The binder, a 66-residue minibinder, covers a surface near the C-terminus of the phosphohistidine phosphatase SixA from Nitrospirota. That surface takes in a hydrophobic patch formed by a helix and a strand, a neighbouring loop, and the target's tail. All structures and outcomes here are model predictions, and none has been measured.

Target sequence: MNLYLMRHADACNDAGNPLSPQGRQDAEKIGLFFASRKIVLDTICHSTKLRAKETAEIIAPHAGCENAVVETEGIGPLDDAVRWAERLQSIERDMMFVSHMPFLPKLFSALVCGYADENSVQFPTAAVVCIRRLSVGVWVLQWMVTPALLGEKGFDP

Starting binder: SEEYMSYKFTLTKKNKKGKRFKFKLTVSVPKPEEDDPEILEKNIDYLNKEMIEFIKEAYKEVKEHD

Computed backbone of the complex, before any changes:
């Protein structure tokens, strides 16, 4: 089971905080990376924030899950990562969470280290971390990518 | 290229005795002036190799103090 932890892409200060032009471009580059690696998701769960929803909507067509984008409670910036860490031990679907700091580093460290730590991983906007559950309570880092690592145009599918 | 991208990683873990261990990693990769696919792939591979090894070594050290 692979879990993809993604921070929402860059957002404007406009009402509702929609994605900025740069944010949309960054999310598209991440989507192209998923397509180039032939990564297919069973679902994308995003927080209730517009910027997370828009990020998820950009990723979904590249990962073959346009019909499985789900607004998800409990993954907002200040929500309790330990509760989700417990629930994730029994899920057998490949999933992405589109969420925020400090939730994402807390979830990452709760799964990988057994201790929620908001300083564990610095997530630039649109950064993605892939972790894999080998067995109950055993999660290992697979990779991390950021828009900056993908260059200006991104990877070809 | 004179610019670098730096990624910081902190791992905090307690051993069985409740002692807290903290490990820090900073990985810097050069930012290419142009999109060269070989350089971009090399940067991704290097970052991830360093992060994965860091986690493995940290776990090993914590376990040695159980």
């Amino acid at each position: 089971m692979n879990l993809y932890l993604m921070r929402h892409a860059d957002a404007c200060n406009d009402a509702g905080n929609p994605l900025s032009p740069q944010g949309r471009q960054d999310a598209e580059k991440i989507g192209l990376f998923f397509a180039s690696r032939k990564i297919v998701l069973d679902t994308i769960c995003h927080s209730t924030k517009l910027r997370a929803k828009e990020t998820a909507e950009i990723i979904a067509p590249h990962a073959g899950c346009e019909n499985a984008v789900v607004e998800t409670e409990g993954i907002g910036p200040l929500d309790d990562a330990v509760r989700w860490a417990e629930r994730l031990q029994s899920i057998e679907r490949d999933m992405m969470f589109v969420s925020h700091m400090p939730f994402l580093p807390k979830l990452f460290s709760a799964l990988v280290c057994g201790y929620a730590d908001e300083n564990s991983v610095q997530f630039p906007t649109a950064a993605v971390v892939c972790i894999r559950r080998l067995s109950v309570g055993v999660w290992v880092l697979q990779w991390m990518v950021t828009p900056a690592l993908l260059g200006e145009k991104g990877f070809d599918p | 290229s004179e610019e670098y991208m730096s990624y910081k990683f902190t791992l905090t873990k307690k051993n069985k005795k409740g002692k807290r261990f903290k490990f820090k990693l900073t990985v810097s990769v050069p930012k290419p002036e142009e999109d060269d696919p070989e350089i971009l792939e090399k940067n991704i591979d290097y970052l991830n190799k360093e992060m994965i090894e860091f986690i493995k070594e940290a776990y090993k050290e914590v376990k040695e103090h159980d």

The binder's first strand runs along the loop at Asn119 and Ser120, its helix lies over Leu141 to Met144, and a binder loop meets the tail around Glu152. Arg37 and all residues numbered above 100 belong to the target; the rest are the binder's. Each mutant is compared with the parent sequence, the best design up to that point.

## Mutant 1: positions 7, 8 and 55

The replacements are tyrosine 7 to lysine, lysine 8 to serine and isoleucine 55 to phenylalanine. Tyr7 hydrogen-bonds to the target's Thr146 and rests on Leu149, Lys8 grazes Ser120 to Gln122, and Ile55 packs against Val112 and Leu141. The predicted verdict is a severely impaired binder. No reliable pose emerges; losing the tyrosine ring or crowding position 55 could be responsible.

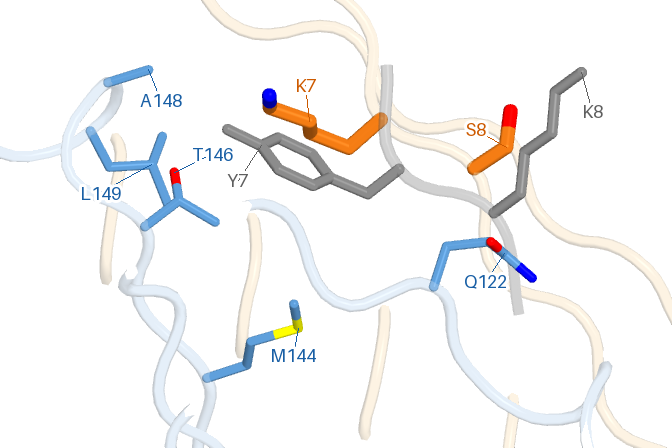
Tyrosine 7 to lysine and lysine 8 to serine near Gln122, Thr146 and Leu149, with old side chains gray, new ones orange and target residues blue. Throughout, dashed lines are the polar contacts of just the one model drawn; only those that persist from model to model count as bonds in the text.

## Mutant 2: positions 8, 41 and 55

This mutant combines lysine 8 to serine, glutamate 41 to aspartate and isoleucine 55 to leucine. Lys8 is peripheral, Glu41 forms a salt bridge with the target's Arg37 and touches Phe155, and Ile55 spans Val112 and Leu141. Predicted affinity falls steeply relative to the parent sequence. Asp41 keeps the salt bridge but misses Phe155, Leu55 misses Val112, and Thr12 leaves Tyr115. Small packing losses may be adding up.

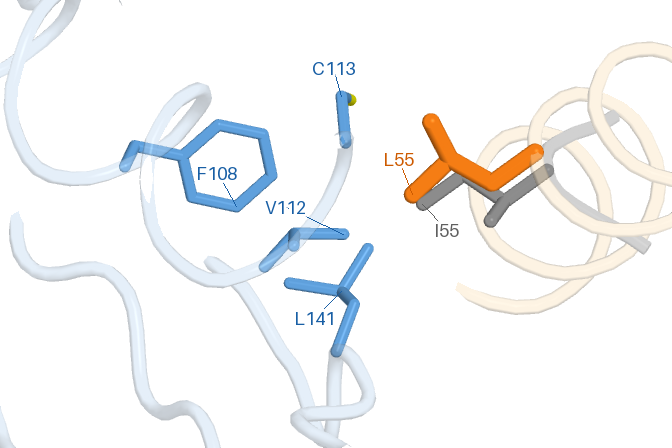
Isoleucine 55 to leucine, with Phe108, Val112, Cys113 and Leu141.

## Mutant 3: positions 47 and 52

Two helix residues change: leucine 47 to alanine and isoleucine 52 to lysine. Leu47 brushes the target's Met144 and Leu149, while Ile52 sits on Leu141. By the model's reckoning, this is a much weaker binder. Ala47 contacts Leu149 and Lys52 reaches the Gln142 backbone, but the pose shifts, breaking the hydrogen bonds from Tyr7 to Thr146 and from Thr10 to Ser120. Lost helix bulk may let the binder settle differently.

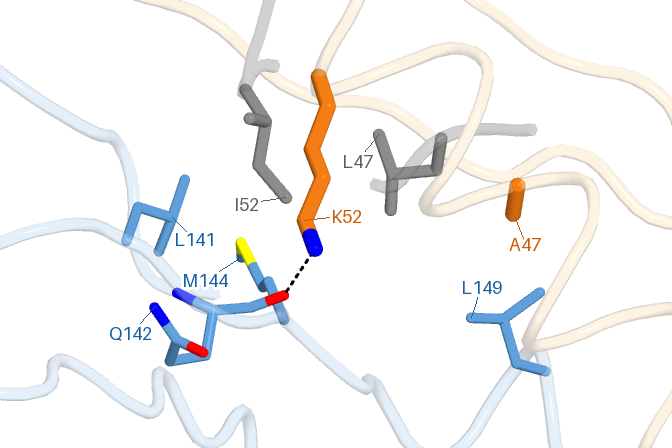
Isoleucine 52 to lysine and leucine 47 to alanine, with Leu141, Gln142, Met144 and Leu149.

## Mutant 4: positions 9, 11 and 13

The first strand takes phenylalanine 9 to tyrosine, leucine 11 to phenylalanine and lysine 13 to glutamine. Phe9 lies against the target's Phe108 and Val121, Leu11 touches Cys113, and Lys13 hydrogen-bonds to that cysteine's backbone. Bearing these replacements, the binder is expected to bind far less strongly. Tyr9 trades Phe108 for Met144, Phe11 moves to Ser120, and Gln13 lacks the hydrogen bond. The larger rings may fit the patch poorly.

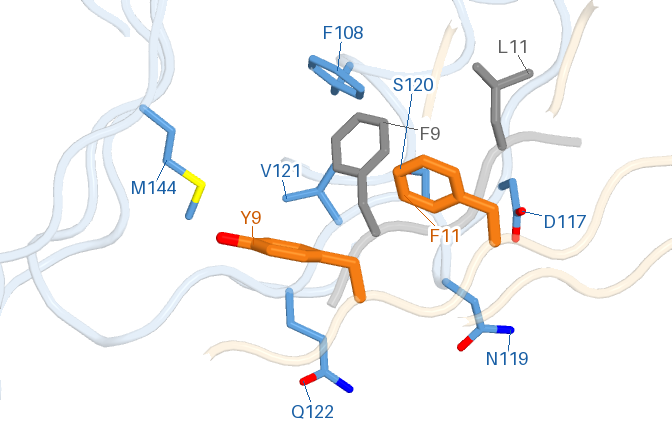
Phenylalanine 9 to tyrosine and leucine 11 to phenylalanine, with Phe108, Ser120, Val121 and Met144.

## Mutant 5: positions 13, 48 and 55

Here the replacements are lysine 13 to glutamate, asparagine 48 to glutamine and isoleucine 55 to phenylalanine. Lys13 bonds to the Cys113 backbone and Ile55 covers Val112 and Leu141; Asn48 packs on Trp143 and hydrogen-bonds to the Met144 backbone. Compared with the parent sequence, the mutant shows a large predicted loss of affinity. It docks differently, with none of the new residues in stable contact, perhaps because several anchors change at once.

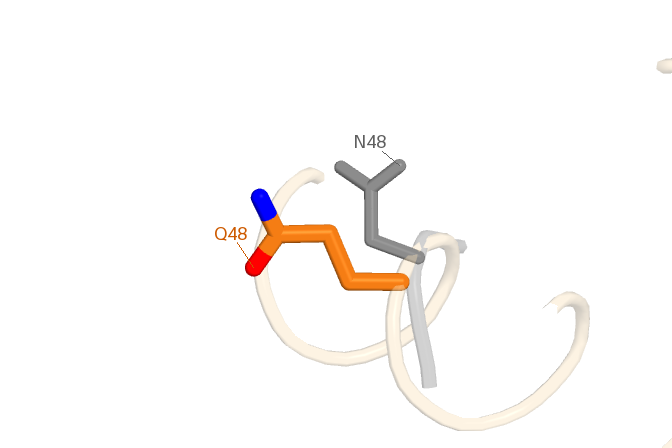
Asparagine 48 to glutamine, with the old binder laid onto the new pose and no target residue close enough to draw.

## Mutant 6: positions 10, 35 and 40

This mutant carries threonine 10 to isoleucine, aspartate 35 to asparagine and leucine 40 to tyrosine. Thr10 hydrogen-bonds to the target backbone at Asn119 and Ser120, Asp35 does so at Glu152 and Lys153, and Leu40 contacts Leu150, Gly151 and Phe155. The computed verdict is an impaired binder. Ile10 keeps the main-chain pairing with Ser120 but loses the Asn119 bond, Asn35 holds only Glu152, and Tyr40 exchanges Phe155 for Leu149. The missing hydrogen bonds plausibly contribute.

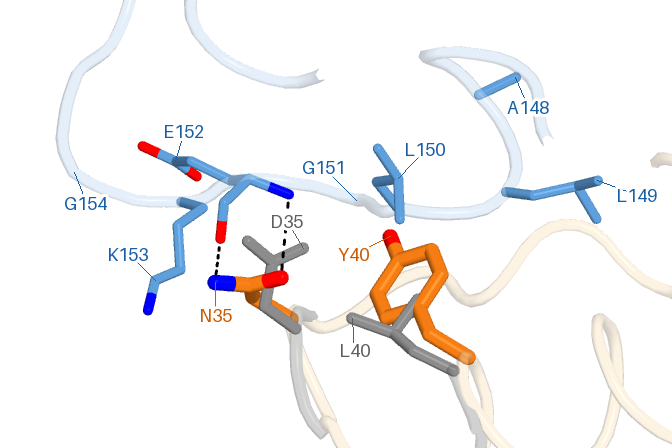
Leucine 40 to tyrosine and aspartate 35 to asparagine, beside the target's Ala148 to Gly154.

## Mutant 7: positions 9 and 44

The replacements are phenylalanine 9 to leucine and isoleucine 44 to threonine. Phe9 contacts the target's Phe108 and Val121, and Ile44 contacts Phe155. Predicted affinity stays about level, and the parent sequence is kept. Leu9 reaches the same partners, suggesting that this site does not require a ring. Thr44 and Leu40 both lose Phe155, at no evident net cost.

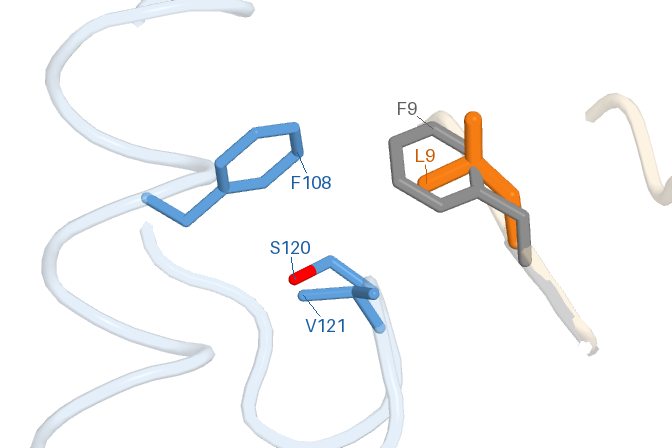
Phenylalanine 9 to leucine, with Phe108, Ser120 and Val121.

## Mutant 8: positions 9, 35 and 48

Phenylalanine 9 to leucine now comes with aspartate 35 to asparagine and asparagine 48 to arginine. The original residues engage, respectively, Phe108 and Val121, the tail backbone, and Trp143 and Met144. The model rates this a far weaker binder. It finds no dependable pose. Leu9 and Asn35 each appear in earlier mutants that still dock, so suspicion falls on the long, charged Arg48.

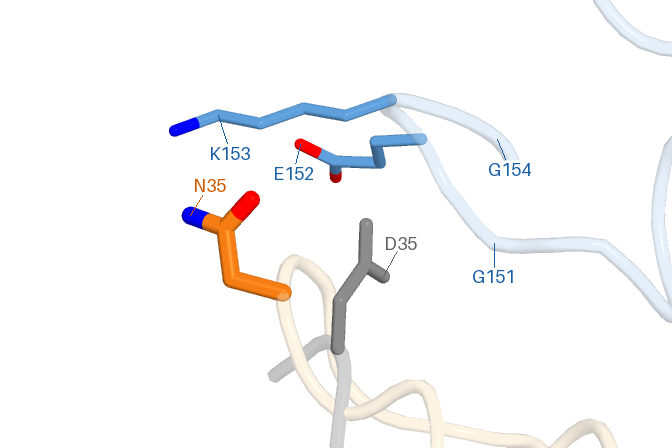
Aspartate 35 to asparagine, with the mutant laid onto the earlier pose beside Gly151 to Gly154.

## Mutant 9: positions 5 and 20

The replacements are methionine 5 to glutamate and arginine 20 to isoleucine. Met5 rests on the target's Ala148, and Arg20, on the second strand, skims Tyr115. With both, the binder is predicted to bind with roughly unchanged strength, and neither is carried forward. Glu5 and Ile20 make the same contacts as their predecessors, though Lys13 loses its bond to Cys113. Both positions appear tolerant.

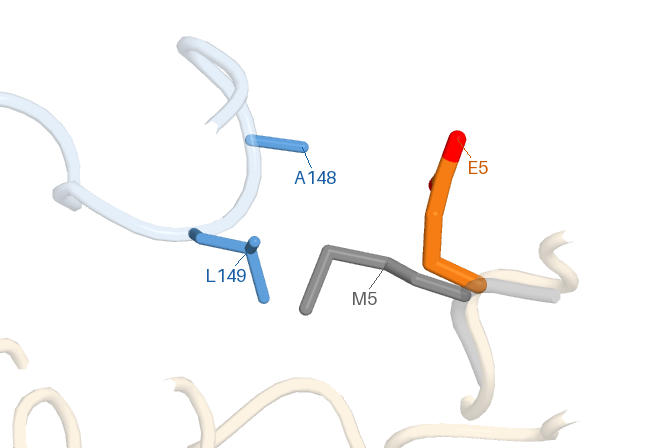
Methionine 5 to glutamate, with Ala148 and Leu149.

## Mutant 10: positions 10, 41 and 44

This mutant has threonine 10 to leucine, glutamate 41 to alanine and isoleucine 44 to glycine. Thr10 bonds to Asn119 and Ser120, Glu41 pairs with the target's Arg37, and both Glu41 and Ile44 touch Phe155. Against the parent sequence, the model shows a heavy loss of affinity. The binder cannot be placed with confidence. A hydroxyl and a salt-bridge partner disappear together, and glycine may also loosen the helix.

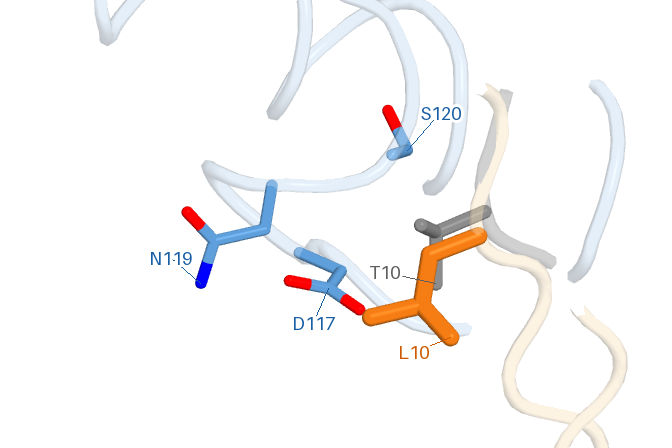
Threonine 10 to leucine, with Asp117, Asn119 and Ser120.

## Mutant 11: positions 13 and 48

The replacements are lysine 13 to histidine and asparagine 48 to aspartate. The old side chains hydrogen-bond to the target backbone at Cys113 and Met144, respectively. The predicted verdict is a greatly impaired binder. It adopts another pose, where neither new residue holds the target. Aspartate matches asparagine in size but lacks its hydrogen-bond donor, which may matter, although the shorter His13 could share the blame.

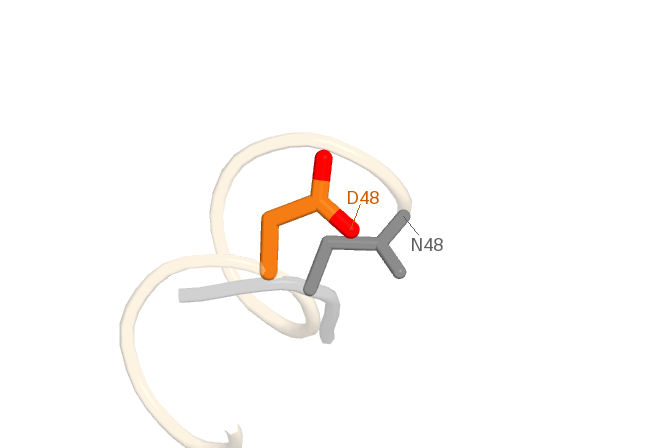
Asparagine 48 to aspartate, with the old binder laid onto the new pose and no target residue within drawing range.

## Mutant 12: positions 7 and 35

Here the changes are tyrosine 7 to serine and aspartate 35 to histidine. Tyr7 engages the target's Thr146 and Leu149, and Asp35 holds the backbone of Glu152 and Lys153. Computed affinity drops sharply. Ser7 makes no lasting contact, probably being too short to deliver its hydroxyl. His35 moves along the tail, packing on Lys153 and bonding to the Gly154 backbone.

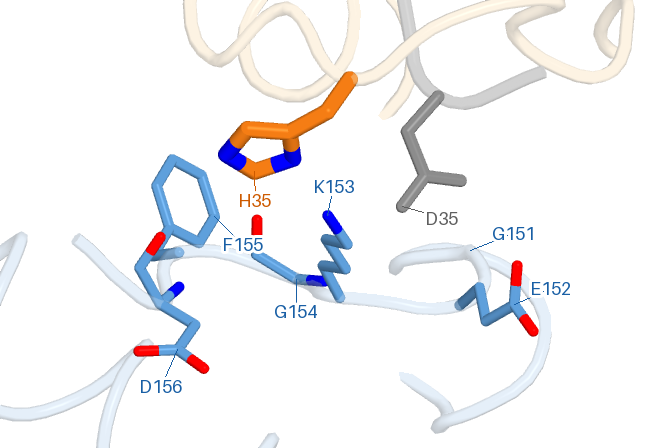
Aspartate 35 to histidine, beside the target's Gly151 to Asp156.

## Mutant 13: positions 43 and 59

The helix takes asparagine 43 to aspartate and tyrosine 59 to phenylalanine. Asn43 lightly touches the target's Leu149, while Tyr59 packs on Val112 and hydrogen-bonds to its backbone. By the model's estimate, the mutant binds much more weakly. Phe59 keeps the packing without the bond, Asp43 loses contact, and Asp35 and Leu40 partly release the tail. Either the missing hydroxyl or the added charge could be the cause.

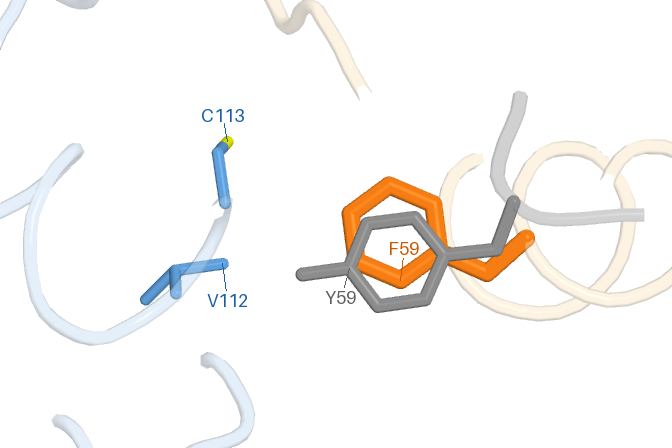
Tyrosine 59 to phenylalanine, with Val112 and Cys113.

## Mutant 14: positions 47 and 48

The replacements are leucine 47 to phenylalanine and asparagine 48 to valine. Leu47 borders the target's Met144 and Leu149, and Asn48 engages Trp143 and the Met144 backbone. So altered, the binder is predicted to bind far less strongly. It docks in another way, with both new residues out of steady contact. Valine's side chain cannot hydrogen-bond, and the added ring may crowd the helix face.

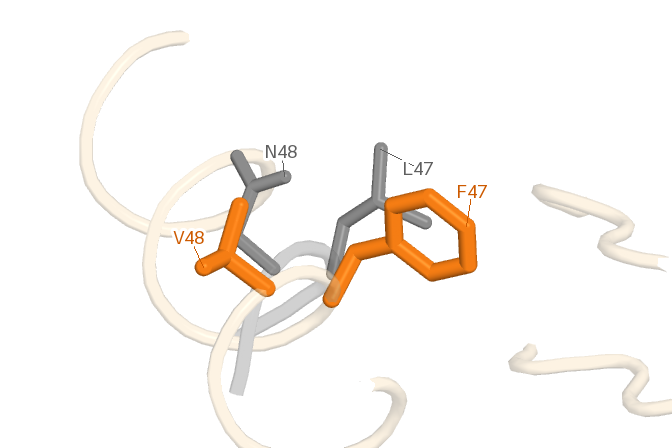
Asparagine 48 to valine and leucine 47 to phenylalanine, with the old binder laid onto the new pose and no target residue near enough to show.

## Mutant 15: positions 11 and 20

This mutant pairs leucine 11 to isoleucine with arginine 20 to isoleucine. Leu11 packs against the target's Cys113, and Arg20 only skims Tyr115. It shows a predicted gain in affinity and becomes the parent sequence. Ile11 retains Cys113, Ile20 now packs on Tyr115, and Phe9 reaches Met144. Beta-branched residues suit strands and may steady this sheet. Ile20 brings no gain alongside Glu5 in mutant 9, so its share is uncertain.

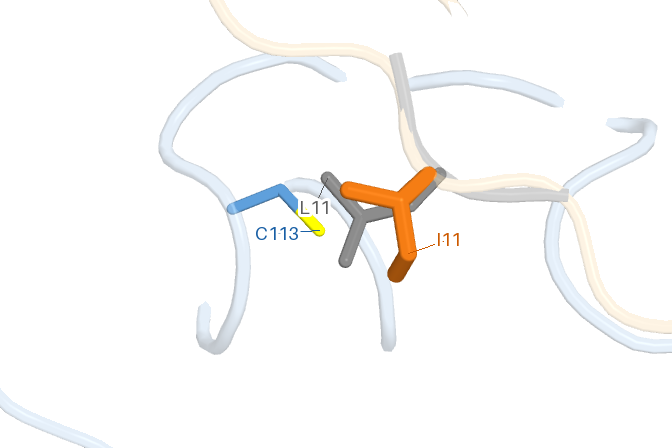
Leucine 11 to isoleucine, with Cys113.

## Mutant 16: positions 9, 11 and 52

The replacements are phenylalanine 9 to methionine, isoleucine 11 to valine and isoleucine 52 to lysine. In the current parent sequence, Phe9 touches the target's Val121 and Met144, Ile11 touches Cys113, and Ile52 touches Leu141. The modelled verdict is an improved binder, and all three are carried forward. Flexible Met9 reaches Phe108 and Val121, Val11 keeps Cys113, and Lys52 lies on Leu141 while bonding to the Gln142 backbone. None is isolated, but the result suggests that Ala47 is the likelier problem in mutant 3.

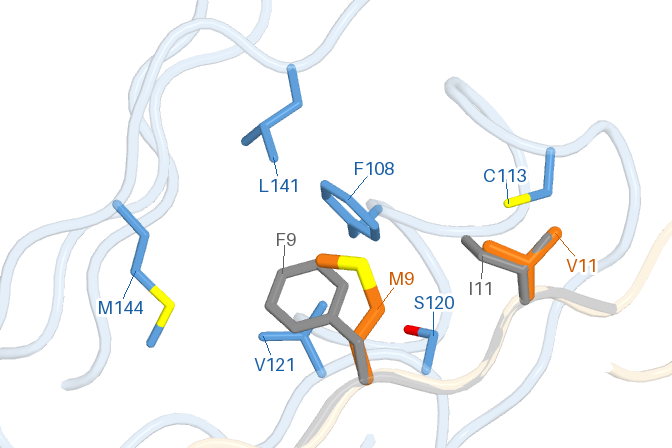
Phenylalanine 9 to methionine and isoleucine 11 to valine, with Phe108, Cys113, Val121 and Met144.

## Mutant 17: positions 9, 35 and 48

This mutant carries methionine 9 to tryptophan, aspartate 35 to histidine and asparagine 48 to methionine. Met9 contacts Phe108 and Val121, Asp35 bonds to the tail backbone, and Asn48 bonds to that of Met144. Predicted affinity falls far below that of the parent sequence. No credible pose is found. Tryptophan may overfill its site, and both polar anchors are replaced.

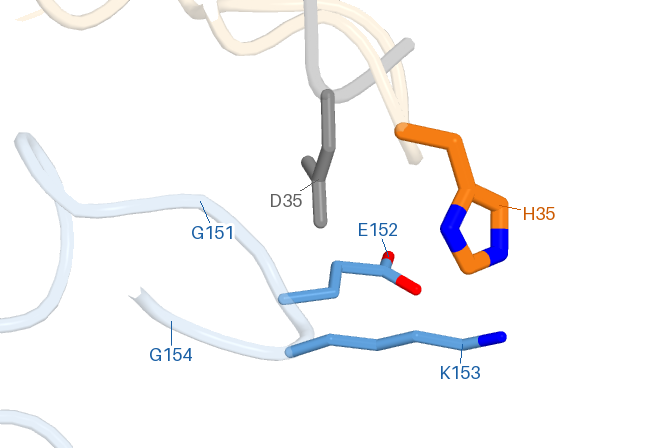
Aspartate 35 to histidine, with the mutant laid onto the earlier pose beside Gly151 to Gly154.

## Mutant 18: positions 43, 47 and 52

The replacements are asparagine 43 to valine, leucine 47 to alanine and lysine 52 to arginine. Asn43 and Leu47 graze the target's Leu149, Leu47 also brushes Met144, and Lys52 engages Leu141 and Gln142. The model judges this a much weaker binder. Its placement is unresolved. Ala47 again accompanies a large loss, hinting that Leu47 supports the binder's fold, since its slight target contacts explain little.

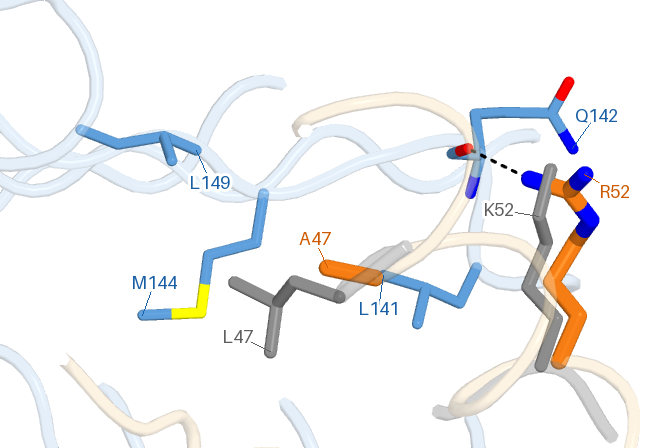
Lysine 52 to arginine and leucine 47 to alanine, with Leu141, Gln142, Met144 and Leu149.

## What the predictions favor

The best design is mutant 16, which differs from the start by Met9, Val11, Ile20 and Lys52. It has a confidently modelled interface and is predicted to bind better than the starting binder.

Final binder: SEEYMSYKMTVTKKNKKGKIFKFKLTVSVPKPEEDDPEILEKNIDYLNKEMKEFIKEAYKEVKEHD

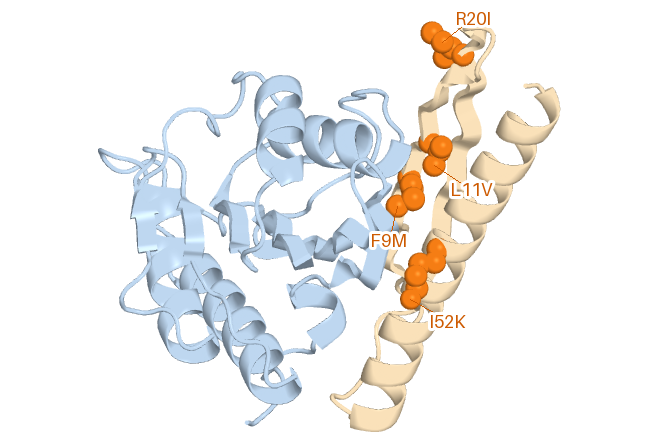
The final complex, with the target pale blue, the binder pale orange and side chains that differ from the start as orange spheres.

The predictions favor moderately sized hydrophobic side chains on the binder's strands: methionine, or possibly leucine, at 9 against Phe108 and Val121, valine or isoleucine at 11 against Cys113, and isoleucine at 20 against Tyr115. On the helix, Met51 and Ile55 cover Leu141, and lysine at 52 combines that packing with a bond to Gln142.

Around this core, the models favor polar groups that reach the target's backbone: Thr10 to Asn119, Lys13 to Cys113, Asp35 to Glu152 and Lys153, Asn48 to Met144, and Tyr59 to Val112. Tyr7 on Thr146, Thr12 on Asp117, Leu40 on the tail and Glu41 on the target's Arg37 complete the interface, while positions 5 and 44 seem more forgiving.

Every mutant that replaces Asn48, Leu47, Tyr7 or Ile55 fares far worse in the predictions, as do those with tyrosine or tryptophan at 9 or phenylalanine at 11. These replacements always come with others, so individual blame is inferred, but they are the first to avoid.